Q: What is the target, and where is its site?

A: It is a plasmid maintenance system killer protein from GvMRE, an endosymbiont of Glomus versiforme. The site is mostly helical, with some strand and loop. Every binding effect here comes from structure prediction, so neither structures nor outcomes are measured.

Q: The target sequence is: MTAKKLFKDKDTEKVWNRIFVKKWSPSLQKKAWEEMTTLFAFAANLNQLKTIFGTDLEKLKGRRQGQHSIRVNDQFRLCFIWETGKVYQVELVDYHKERK

The binder, a nanobody numbered sequentially along its chain, starts as: QVQLVESGGGLVQAGGTLKLSCAASGSTSRRPISAWYRQAPGKQRELVASINSNGITAYADSVKGRFTISKDNAENTLYLRMNSLKPEDTAVYYCKAILNPRSRRKSYWGQGTQVTVSS

Folding the sequences together gives this model.
């Protein structure tokens, strides 16, 4: 059961569940959780997401084509698939380690 | 700084109605994006309903048709009217406000109000 899962990995799911993940700072996890609450609350309409997140929301290209991201801080993003009012495969990603 | 205070929770029999209020205080005269969440013991906090600055609403499937979110911008108050309540609606209900001007987004949570639906 892979393509339609809400979270891409267990660590992101732990952040959503308020379960501490040692590899990430507390402030990152709190911010990521807050951004996820907003993302899930307004996922039904992509134009609403664009209004809420502004320039922090980006449609991705290259190896992540078909995904969007929301900037969490200068280093991390939440990446996800948006399809027909639903969000899938949410992943907290170290953007400094990603190639464009 | 914004403070959110929920009220209106309580004990109600199945099939009953409750109206929750969330009063915003502290600063601000802008149009927040607002939502109600709930969390039952041992469960994840889940979205119940949301309303954006233009009044467009969204609802969780489990409450659609039974719950109504609304807001009164003049009173800085968010409401959740809950009809046809079921025992599975038992939870702590939280309001959330999102301030998203051209500065960075800030989210505020209330302390929660308990809703208990007995059969």
């Amino acid at each position: 059961m892979t393509a339609k899962k809400l979270f891409k990995d267990k660590d992101t799911e732990k952040v959503w569940n308020r379960i501490f993940v040692k590899k990430w700072s507390p402030s990152l996890q709190k911010k990521a959780w807050e951004e996820m609450t907003t993302l899930f609350a307004f996922a039904a309409n992509l134009n609403q997401l664009k209004t809420i997140f502004g320039t922090d929301l980006e449609k991705l290209k290259g190896r992540r084509q078909g995904q969007h991201s929301i900037r969490v801080n200068d280093q991390f993003r939440l990446c996800f698939i948006w399809e027909t009012g639903k969000v899938y495969q949410v992943e907290l990603v170290d953007y400094h380690k990603e190639r464009k | 700084q914004v403070q959110l205070v929920e009220s209106g929770g309580g004990l109600v029999q199945a099939g009953g109605t409750l109206k929750l209020s969330c009063a915003a205080s502290g600063s601000t005269s802008r149009r927040p994006i607002s939502a109600w969440y709930r969390q039952a013991p041992g469960k994840q906090r889940e979205l119940v309903a949301s309303i954006n600055s233009n009044g467009i609403t969204a609802y969780a499937d489990s409450v659609k048709g039974r719950f109504t979110i609304s807001k009164d911008n003049a009173e800085n108050t968010l409401y959740l009217r809950m009809n046809s309540l079921k025992p599975e609606d038992t939870a702590v209900y939280y309001c959330k406000a999102i301030l998203n001007p051209r500065s960075r987004r800030k989210s505020y949570w209330g302390q929660g109000t308990q809703v208990t639906v007995s059969s």

Where does it sit?

A: It has no reliable predicted placement. It serves as the running best until a step improves on it.

Q: The first step mutates the binder's serine 34 to glycine, serine 50 to alanine, isoleucine 98 to leucine and serine 107 to arginine, across all three binding loops, or CDRs. Is that likely to harm binding?

A: Yes, likely harmful. The placement stays uncertain, so no contacts explain why.

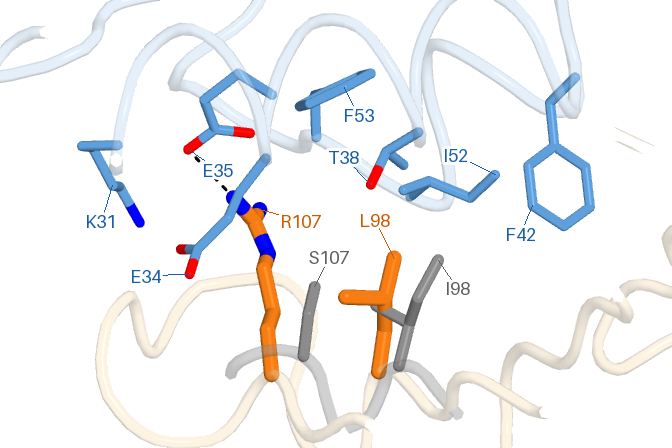
Serine 107 to arginine and isoleucine 98 to leucine, with old side chains gray, new ones orange, and target residues including Glu34, Glu35 and Thr38 blue. Here and below, any dashes link polar atoms that lie close in one sampled model; the text counts only contacts that most of the models share.

Q: What is your verdict on serine 50 to phenylalanine and asparagine 52 to tryptophan in CDR2, with lysine 96 to tyrosine and arginine 105 to phenylalanine in CDR3: help, hindrance or neither?

A: A predicted hindrance. The added aromatic rings bring no settled pose.

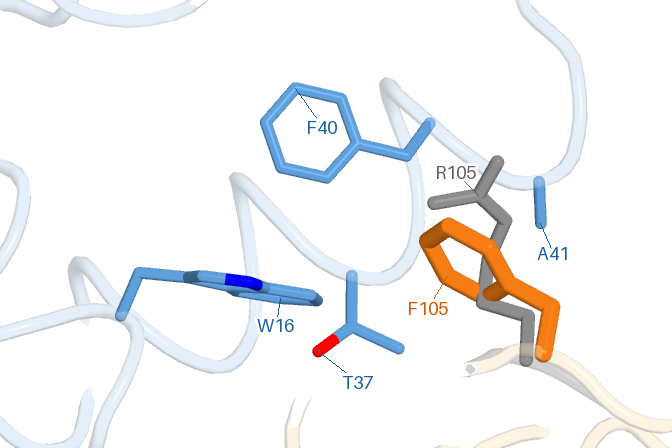
Arginine 105 to phenylalanine near target Trp16 and Phe40, with the old binder laid onto the new pose.

Q: True or false: with alanine 58 to threonine in CDR2 and asparagine 100 to arginine in CDR3, the design binds less well than the running best.

A: False; it is predicted to bind far better, and both mutations carry forward. A pose emerges, with Thr58 grazing target Gln48 and Arg100 brushing target Ile52, Phe53 and Asp56. A positive charge may suit that aspartate's surroundings, but the contacts are light and neither mutation earns sole credit.

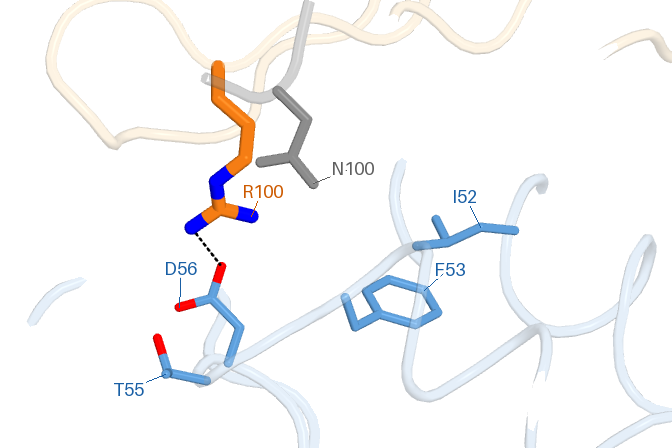
Asparagine 100 to arginine near target Ile52, Phe53 and Asp56, with the old binder laid onto the new pose.

Q: In CDR1, Pro32 has no steady contact, while CDR3's Ser107 grazes target Glu34. Are proline 32 to isoleucine and serine 107 to histidine likely to hurt?

A: No, likely beneficial, and both are kept. Ile32 brushes target Ile52, while His107 rests against target Glu34 and Glu35 and hydrogen-bonds to the latter. Its larger polar ring plausibly suits this acidic helix. Elsewhere, Tyr37 meets target Thr37, and Arg105 and Trp109 gain hydrogen bonds to the target's Phe53 backbone and Glu34, respectively.

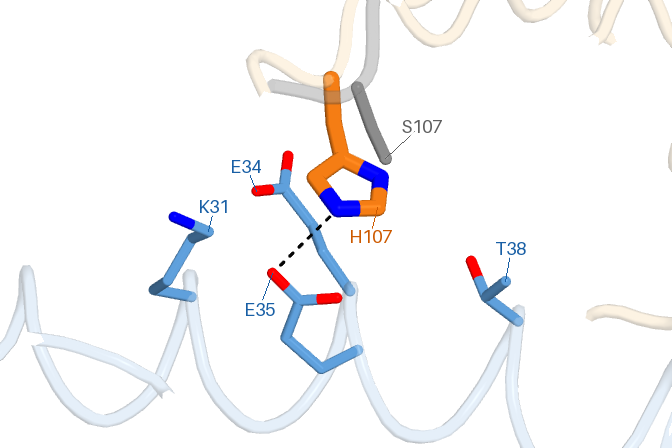
Serine 107 to histidine beside target Glu34 and Glu35.

Q: Ile98 grazes target Thr38. Arg105 forms salt bridges with target Glu35 and Asp56 and hydrogen-bonds to the target backbone at Phe53 and Arg71. Do isoleucine 98 to threonine and arginine 105 to glutamate help, hinder or neither?

A: They hinder greatly in the prediction, leaving no reliable pose. Glutamate at 105 would probably repel both target acids.

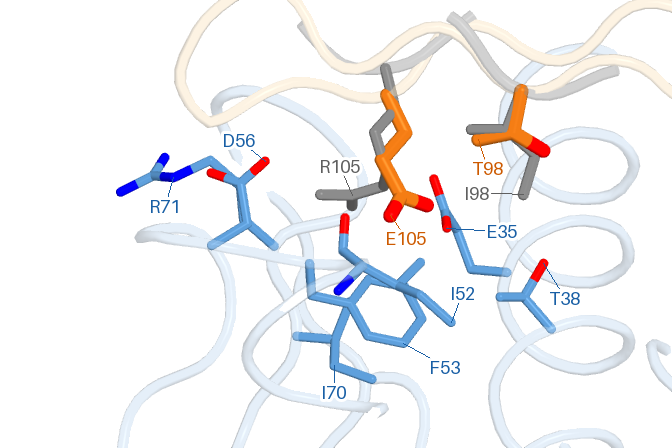
Arginine 105 to glutamate and isoleucine 98 to threonine, laid onto the earlier pose near target Glu35, Thr38 and Asp56.

Q: Arg104 lies against target Asn73 and pairs with target Asp74. True or false: arginine 104 to isoleucine with arginine 105 to threonine weakens binding.

A: True, predicted binding is far worse, and the placement becomes uncertain. Neither neutral replacement can form a salt bridge, which may explain it.

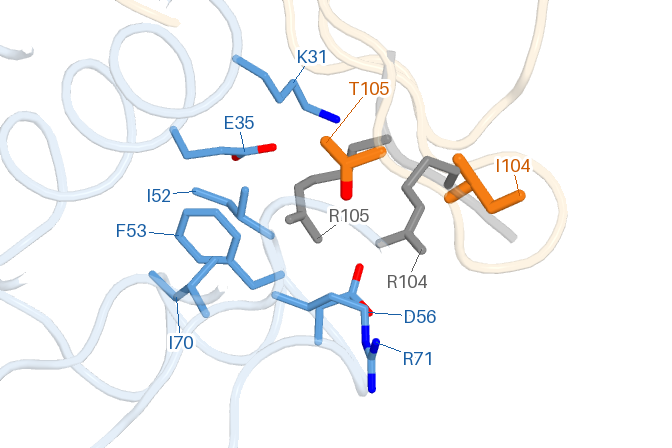
Arginine 105 to threonine and arginine 104 to isoleucine, laid onto the earlier pose near target Glu35 and Asp56.

Q: Arg100 hydrogen-bonds to the target backbone at Ile52 and Phe53, while Ser103 has no steady partner. Are isoleucine 32 to methionine, arginine 100 to glutamate, serine 103 to threonine and arginine 105 to tryptophan likely to be harmful?

A: Yes, likely very harmful. No dependable pose remains, perhaps because CDR3 loses two positive charges and gains a negative one near target Asp56.

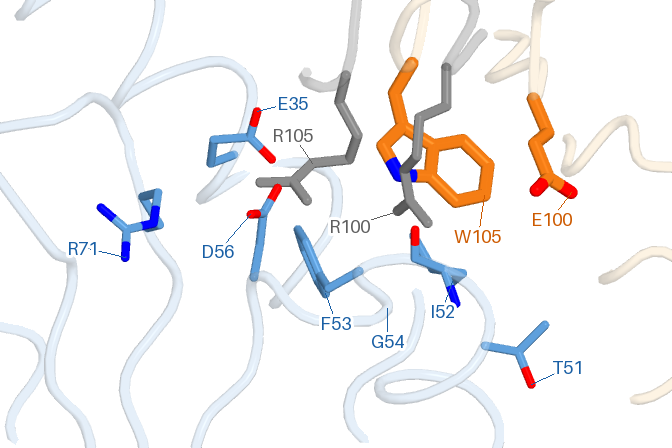
Arginine 105 to tryptophan and arginine 100 to glutamate near target Glu35, Phe53 and Asp56.

Q: Ile33 nestles against target Phe42 and Ile52, and Thr58 grazes target Phe42 and Gln48. What is your verdict on isoleucine 33 to threonine, threonine 58 to asparagine, arginine 104 to phenylalanine and arginine 105 to lysine?

A: A large predicted hindrance. Lys105 keeps both salt bridges, Arg100 gains one with target Asp56, and Asn58 touches lightly, but Thr33 and Phe104 have no steady contacts. Lost hydrophobic packing at 33 or lost backbone bonds from 105 may matter; charge pairing alone seems insufficient.

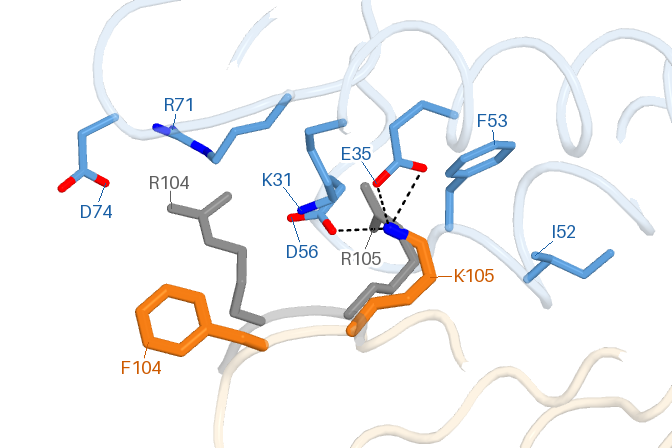
Arginine 105 to lysine and arginine 104 to phenylalanine near target Glu35, Asp56 and Asp74.

Q: True or false: threonine 58 to serine and serine 103 to alanine, at positions with little or no contact, weaken binding.

A: True, the design is predicted to bind less well. Neither new residue engages the target, Tyr37 leaves target Thr37, and Trp109 loses its bond to target Glu34. Threonine's methyl group may help seat the binder.

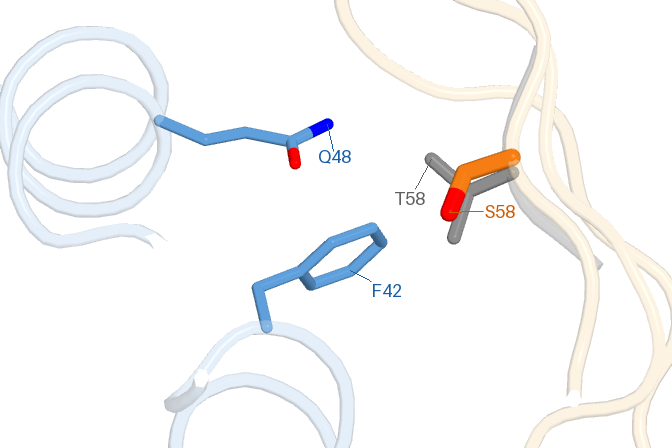
Threonine 58 to serine beside target Phe42 and Gln48.

Q: Thr58 and Ile98 both touch the target only lightly. Are threonine 58 to asparagine and isoleucine 98 to tyrosine likely to do harm?

A: Yes, likely a great deal. Asn58 grazes target Ala41 and Tyr98 leans on target Ile52. The ring may be too bulky here, though the contacts do not explain so large a loss.

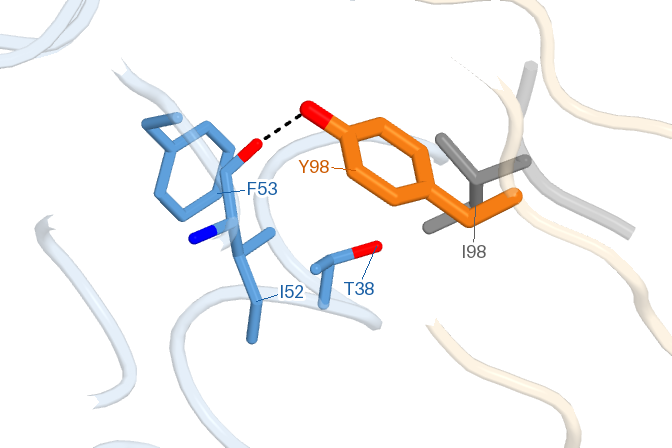
Isoleucine 98 to tyrosine among target Thr38, Ile52 and Phe53.

Q: Lys96 hydrogen-bonds to target Thr37. How do you judge lysine 96 to methionine with threonine 58 to histidine, arginine 100 to tyrosine and arginine 105 to phenylalanine?

A: A hindrance, by prediction. The pose shifts, and His58, Tyr100 and Phe105 meet target Ala44, Thr51 and Ile52, respectively, while Met96 only grazes target Thr37. This packing apparently cannot replace the lost hydrogen bonds and salt bridges.

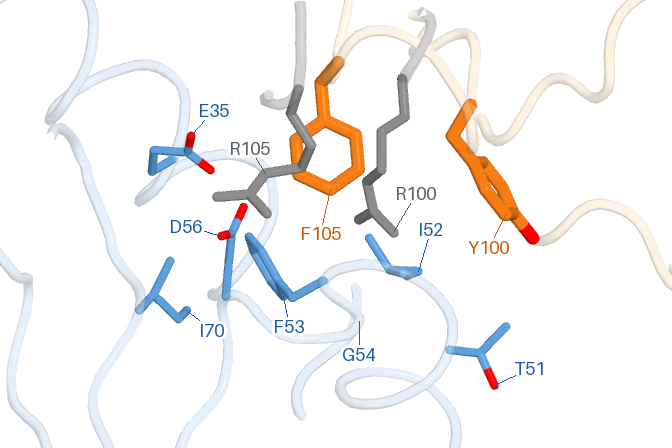
Arginine 105 to phenylalanine and arginine 100 to tyrosine near target Thr51, Ile52 and Asp56.

Q: His107 sits against target Glu34 and Glu35. True or false: histidine 107 to tyrosine, with isoleucine 33 to methionine, arginine 100 to aspartate and arginine 105 to glutamate, falls short of the running best.

A: True, predicted binding is far weaker, with no settled pose. Two new acids facing an acidic surface are a plausible cause.

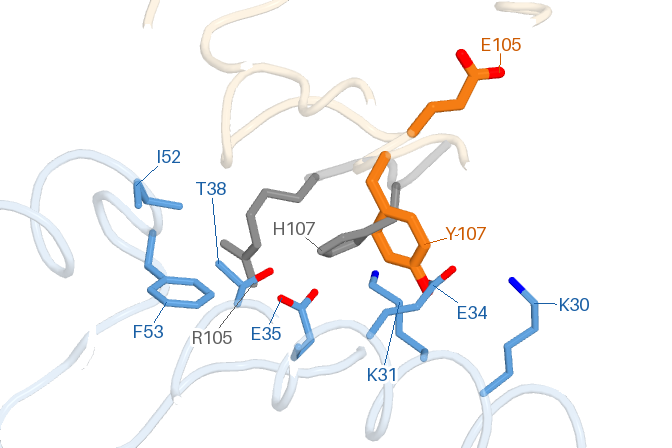
Arginine 105 to glutamate and histidine 107 to tyrosine, laid onto the earlier pose near target Glu34 and Glu35.

Q: Ile32 brushes target Ile52, and Arg100 holds the target backbone there. Are isoleucine 32 to tyrosine and arginine 100 to alanine likely to be harmful?

A: Yes, likely severely so. Tyr32 settles against target Thr51 and Ile52, but Ala100 has no steady contact and Tyr37 leaves target Thr37. Losing arginine's hydrogen bonds probably outweighs the added packing.

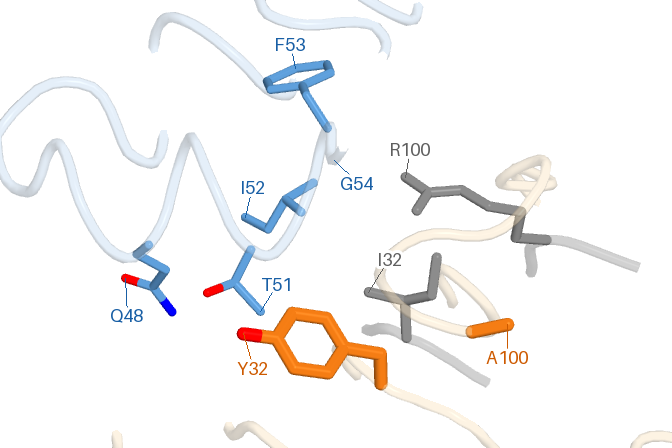
Isoleucine 32 to tyrosine and arginine 100 to alanine near target Thr51, Ile52 and Phe53.

Q: Ile33 contacts target Phe42 and Ile52, Arg104 pairs with target Asp74, and Ser34 and Ser103 lack steady partners. What is your verdict on isoleucine 33 to leucine, serine 34 to methionine, serine 103 to glycine and arginine 104 to glutamate?

A: A predicted help, and all four carry forward. Leu33 keeps target Phe42, Glu104 grazes target Lys31, and Met34 and Gly103 make no steady contact. Thr58 now presses on target Phe42 and hydrogen-bonds to target Gln48, and Arg100 gains a salt bridge with target Asp56, though Arg105 loses its bond to the target's Phe53 backbone. The loops may sit better overall, and the salt bridge from 104 seems dispensable.

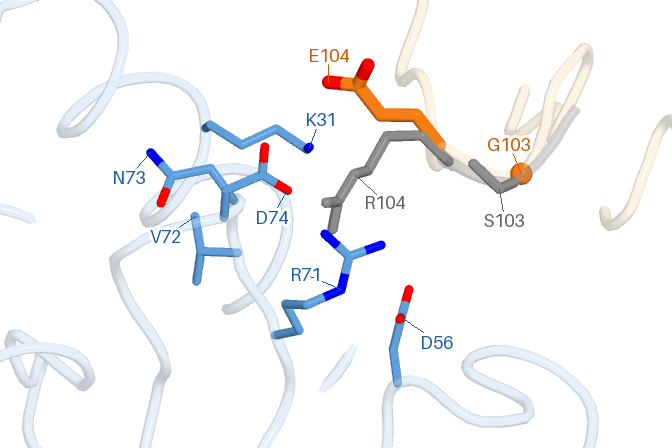
Arginine 104 to glutamate and serine 103 to glycine near target Lys31, Asn73 and Asp74.

Q: Thr28 in CDR1 and Thr57 in CDR2 have no steady target contact. True or false: threonine 28 to valine with threonine 57 to isoleucine weakens binding.

A: False; predicted binding is about the same, so the running best stays. Neither new residue engages the target, which probably explains it. Elsewhere, Asn52 bonds to target Gln48 and Glu104 pairs with target Lys31, while Trp109 slips off target Thr37.

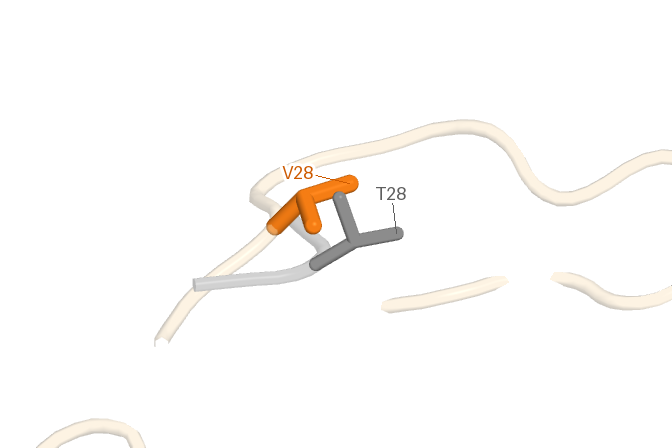
Threonine 28 to valine, with no target residue close enough to draw.

Q: Thr58 holds target Phe42 and Gln48, while Gly103 has no partner. Are threonine 58 to isoleucine and glycine 103 to aspartate likely to hurt?

A: Yes, likely harmful. The binder takes a different pose, with Ile58 against target Phe40 and Ala41 and Asp103 unengaged. Isoleucine lacks a hydroxyl to offer target Gln48, and losing glycine may also constrain the loop.

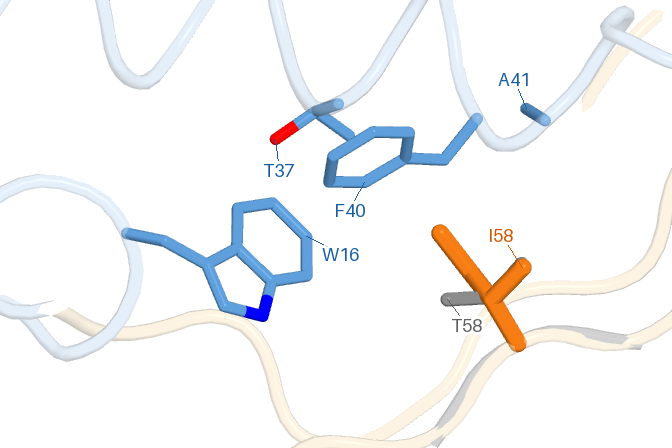
Threonine 58 to isoleucine near target Phe40 and Ala41, with the old binder laid onto the new pose.

Q: Ile98 grazes target Thr38 and Ile52, and Arg100 holds the target's Phe53 backbone and Asp56. Are isoleucine 98 to tryptophan and arginine 100 to lysine a help, a hindrance or neither?

A: A predicted hindrance. Trp98 hydrogen-bonds to target Thr38 and reaches target Phe42, but Lys100 only brushes target Ile52 and Phe53. Lys96 loses its bonds to target Thr37 and Thr38, and Arg105 its bond to the target's Arg71 backbone. The large ring may disturb its neighbours, and lysine may poorly mimic arginine's broad hydrogen-bonding tip.

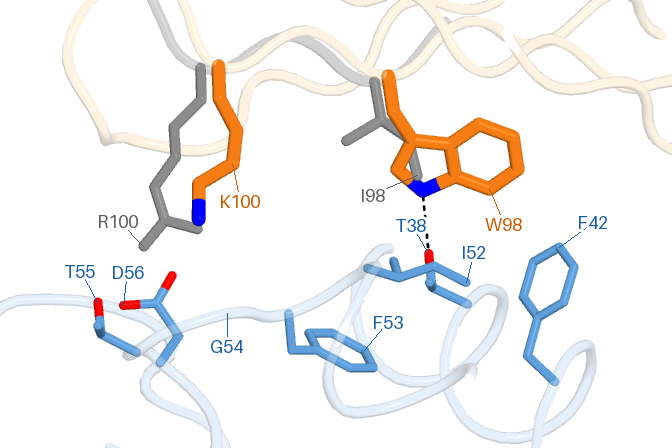
Isoleucine 98 to tryptophan and arginine 100 to lysine near target Thr38, Phe42 and Asp56.

Q: His107 lies against target Lys31, Glu34 and Glu35, and Thr58 bonds to target Gln48. True or false: threonine 58 to asparagine with histidine 107 to glutamine weakens binding.

A: False; it is predicted to bind about as well, and the running best stays. Asn58 only grazes target Phe42, and Arg100 and Arg105 lose some contacts. However, Gln107 rests on target Glu34 and hydrogen-bonds to target Glu35 and Thr38, which may compensate.

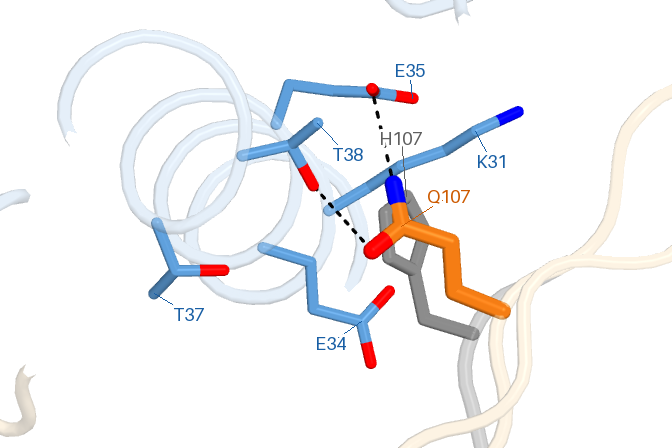
Histidine 107 to glutamine beside target Glu34, Glu35 and Thr38.

Q: Which design is best overall?

A: The one carrying Ile32, Leu33, Met34, Thr58, Arg100, Gly103, Glu104 and His107. It has a confidently modelled interface and is predicted to bind far better than the start.

Its sequence is: QVQLVESGGGLVQAGGTLKLSCAASGSTSRRILMAWYRQAPGKQRELVASINSNGITTYADSVKGRFTISKDNAENTLYLRMNSLKPEDTAVYYCKAILRPRGERKHYWGQGTQVTVSS

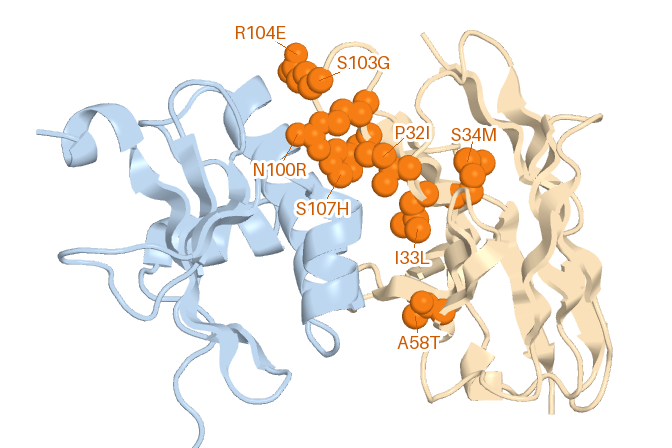
The whole final complex, with the target pale blue, the binder pale orange, and side chains that differ from the start as orange spheres.

Q: What does this target want from a binder?

A: The predictions favor arginines at binder positions 100 and 105, both reaching the target's backbone and Asp56, with 105 also pairing with target Glu35. They favor a hydrogen-bonding histidine or glutamine at 107, and retain Lys96 against target Thr37 and Thr38.

On the hydrophobic side, they favor aliphatic residues at 32 and 33 against target Ile52 and Phe42, with threonine at 58 combining packing and a hydrogen bond. The unmutated framework contributes too, through Tyr37, Gln44, Arg45, Leu47 and Trp109 along the target's helices.

They disfavor replacing either key arginine, particularly with an acid, and placing large rings at 98. These lessons come from grouped mutations, but new packing repeatedly fails to repay the loss of CDR3's central polar contacts.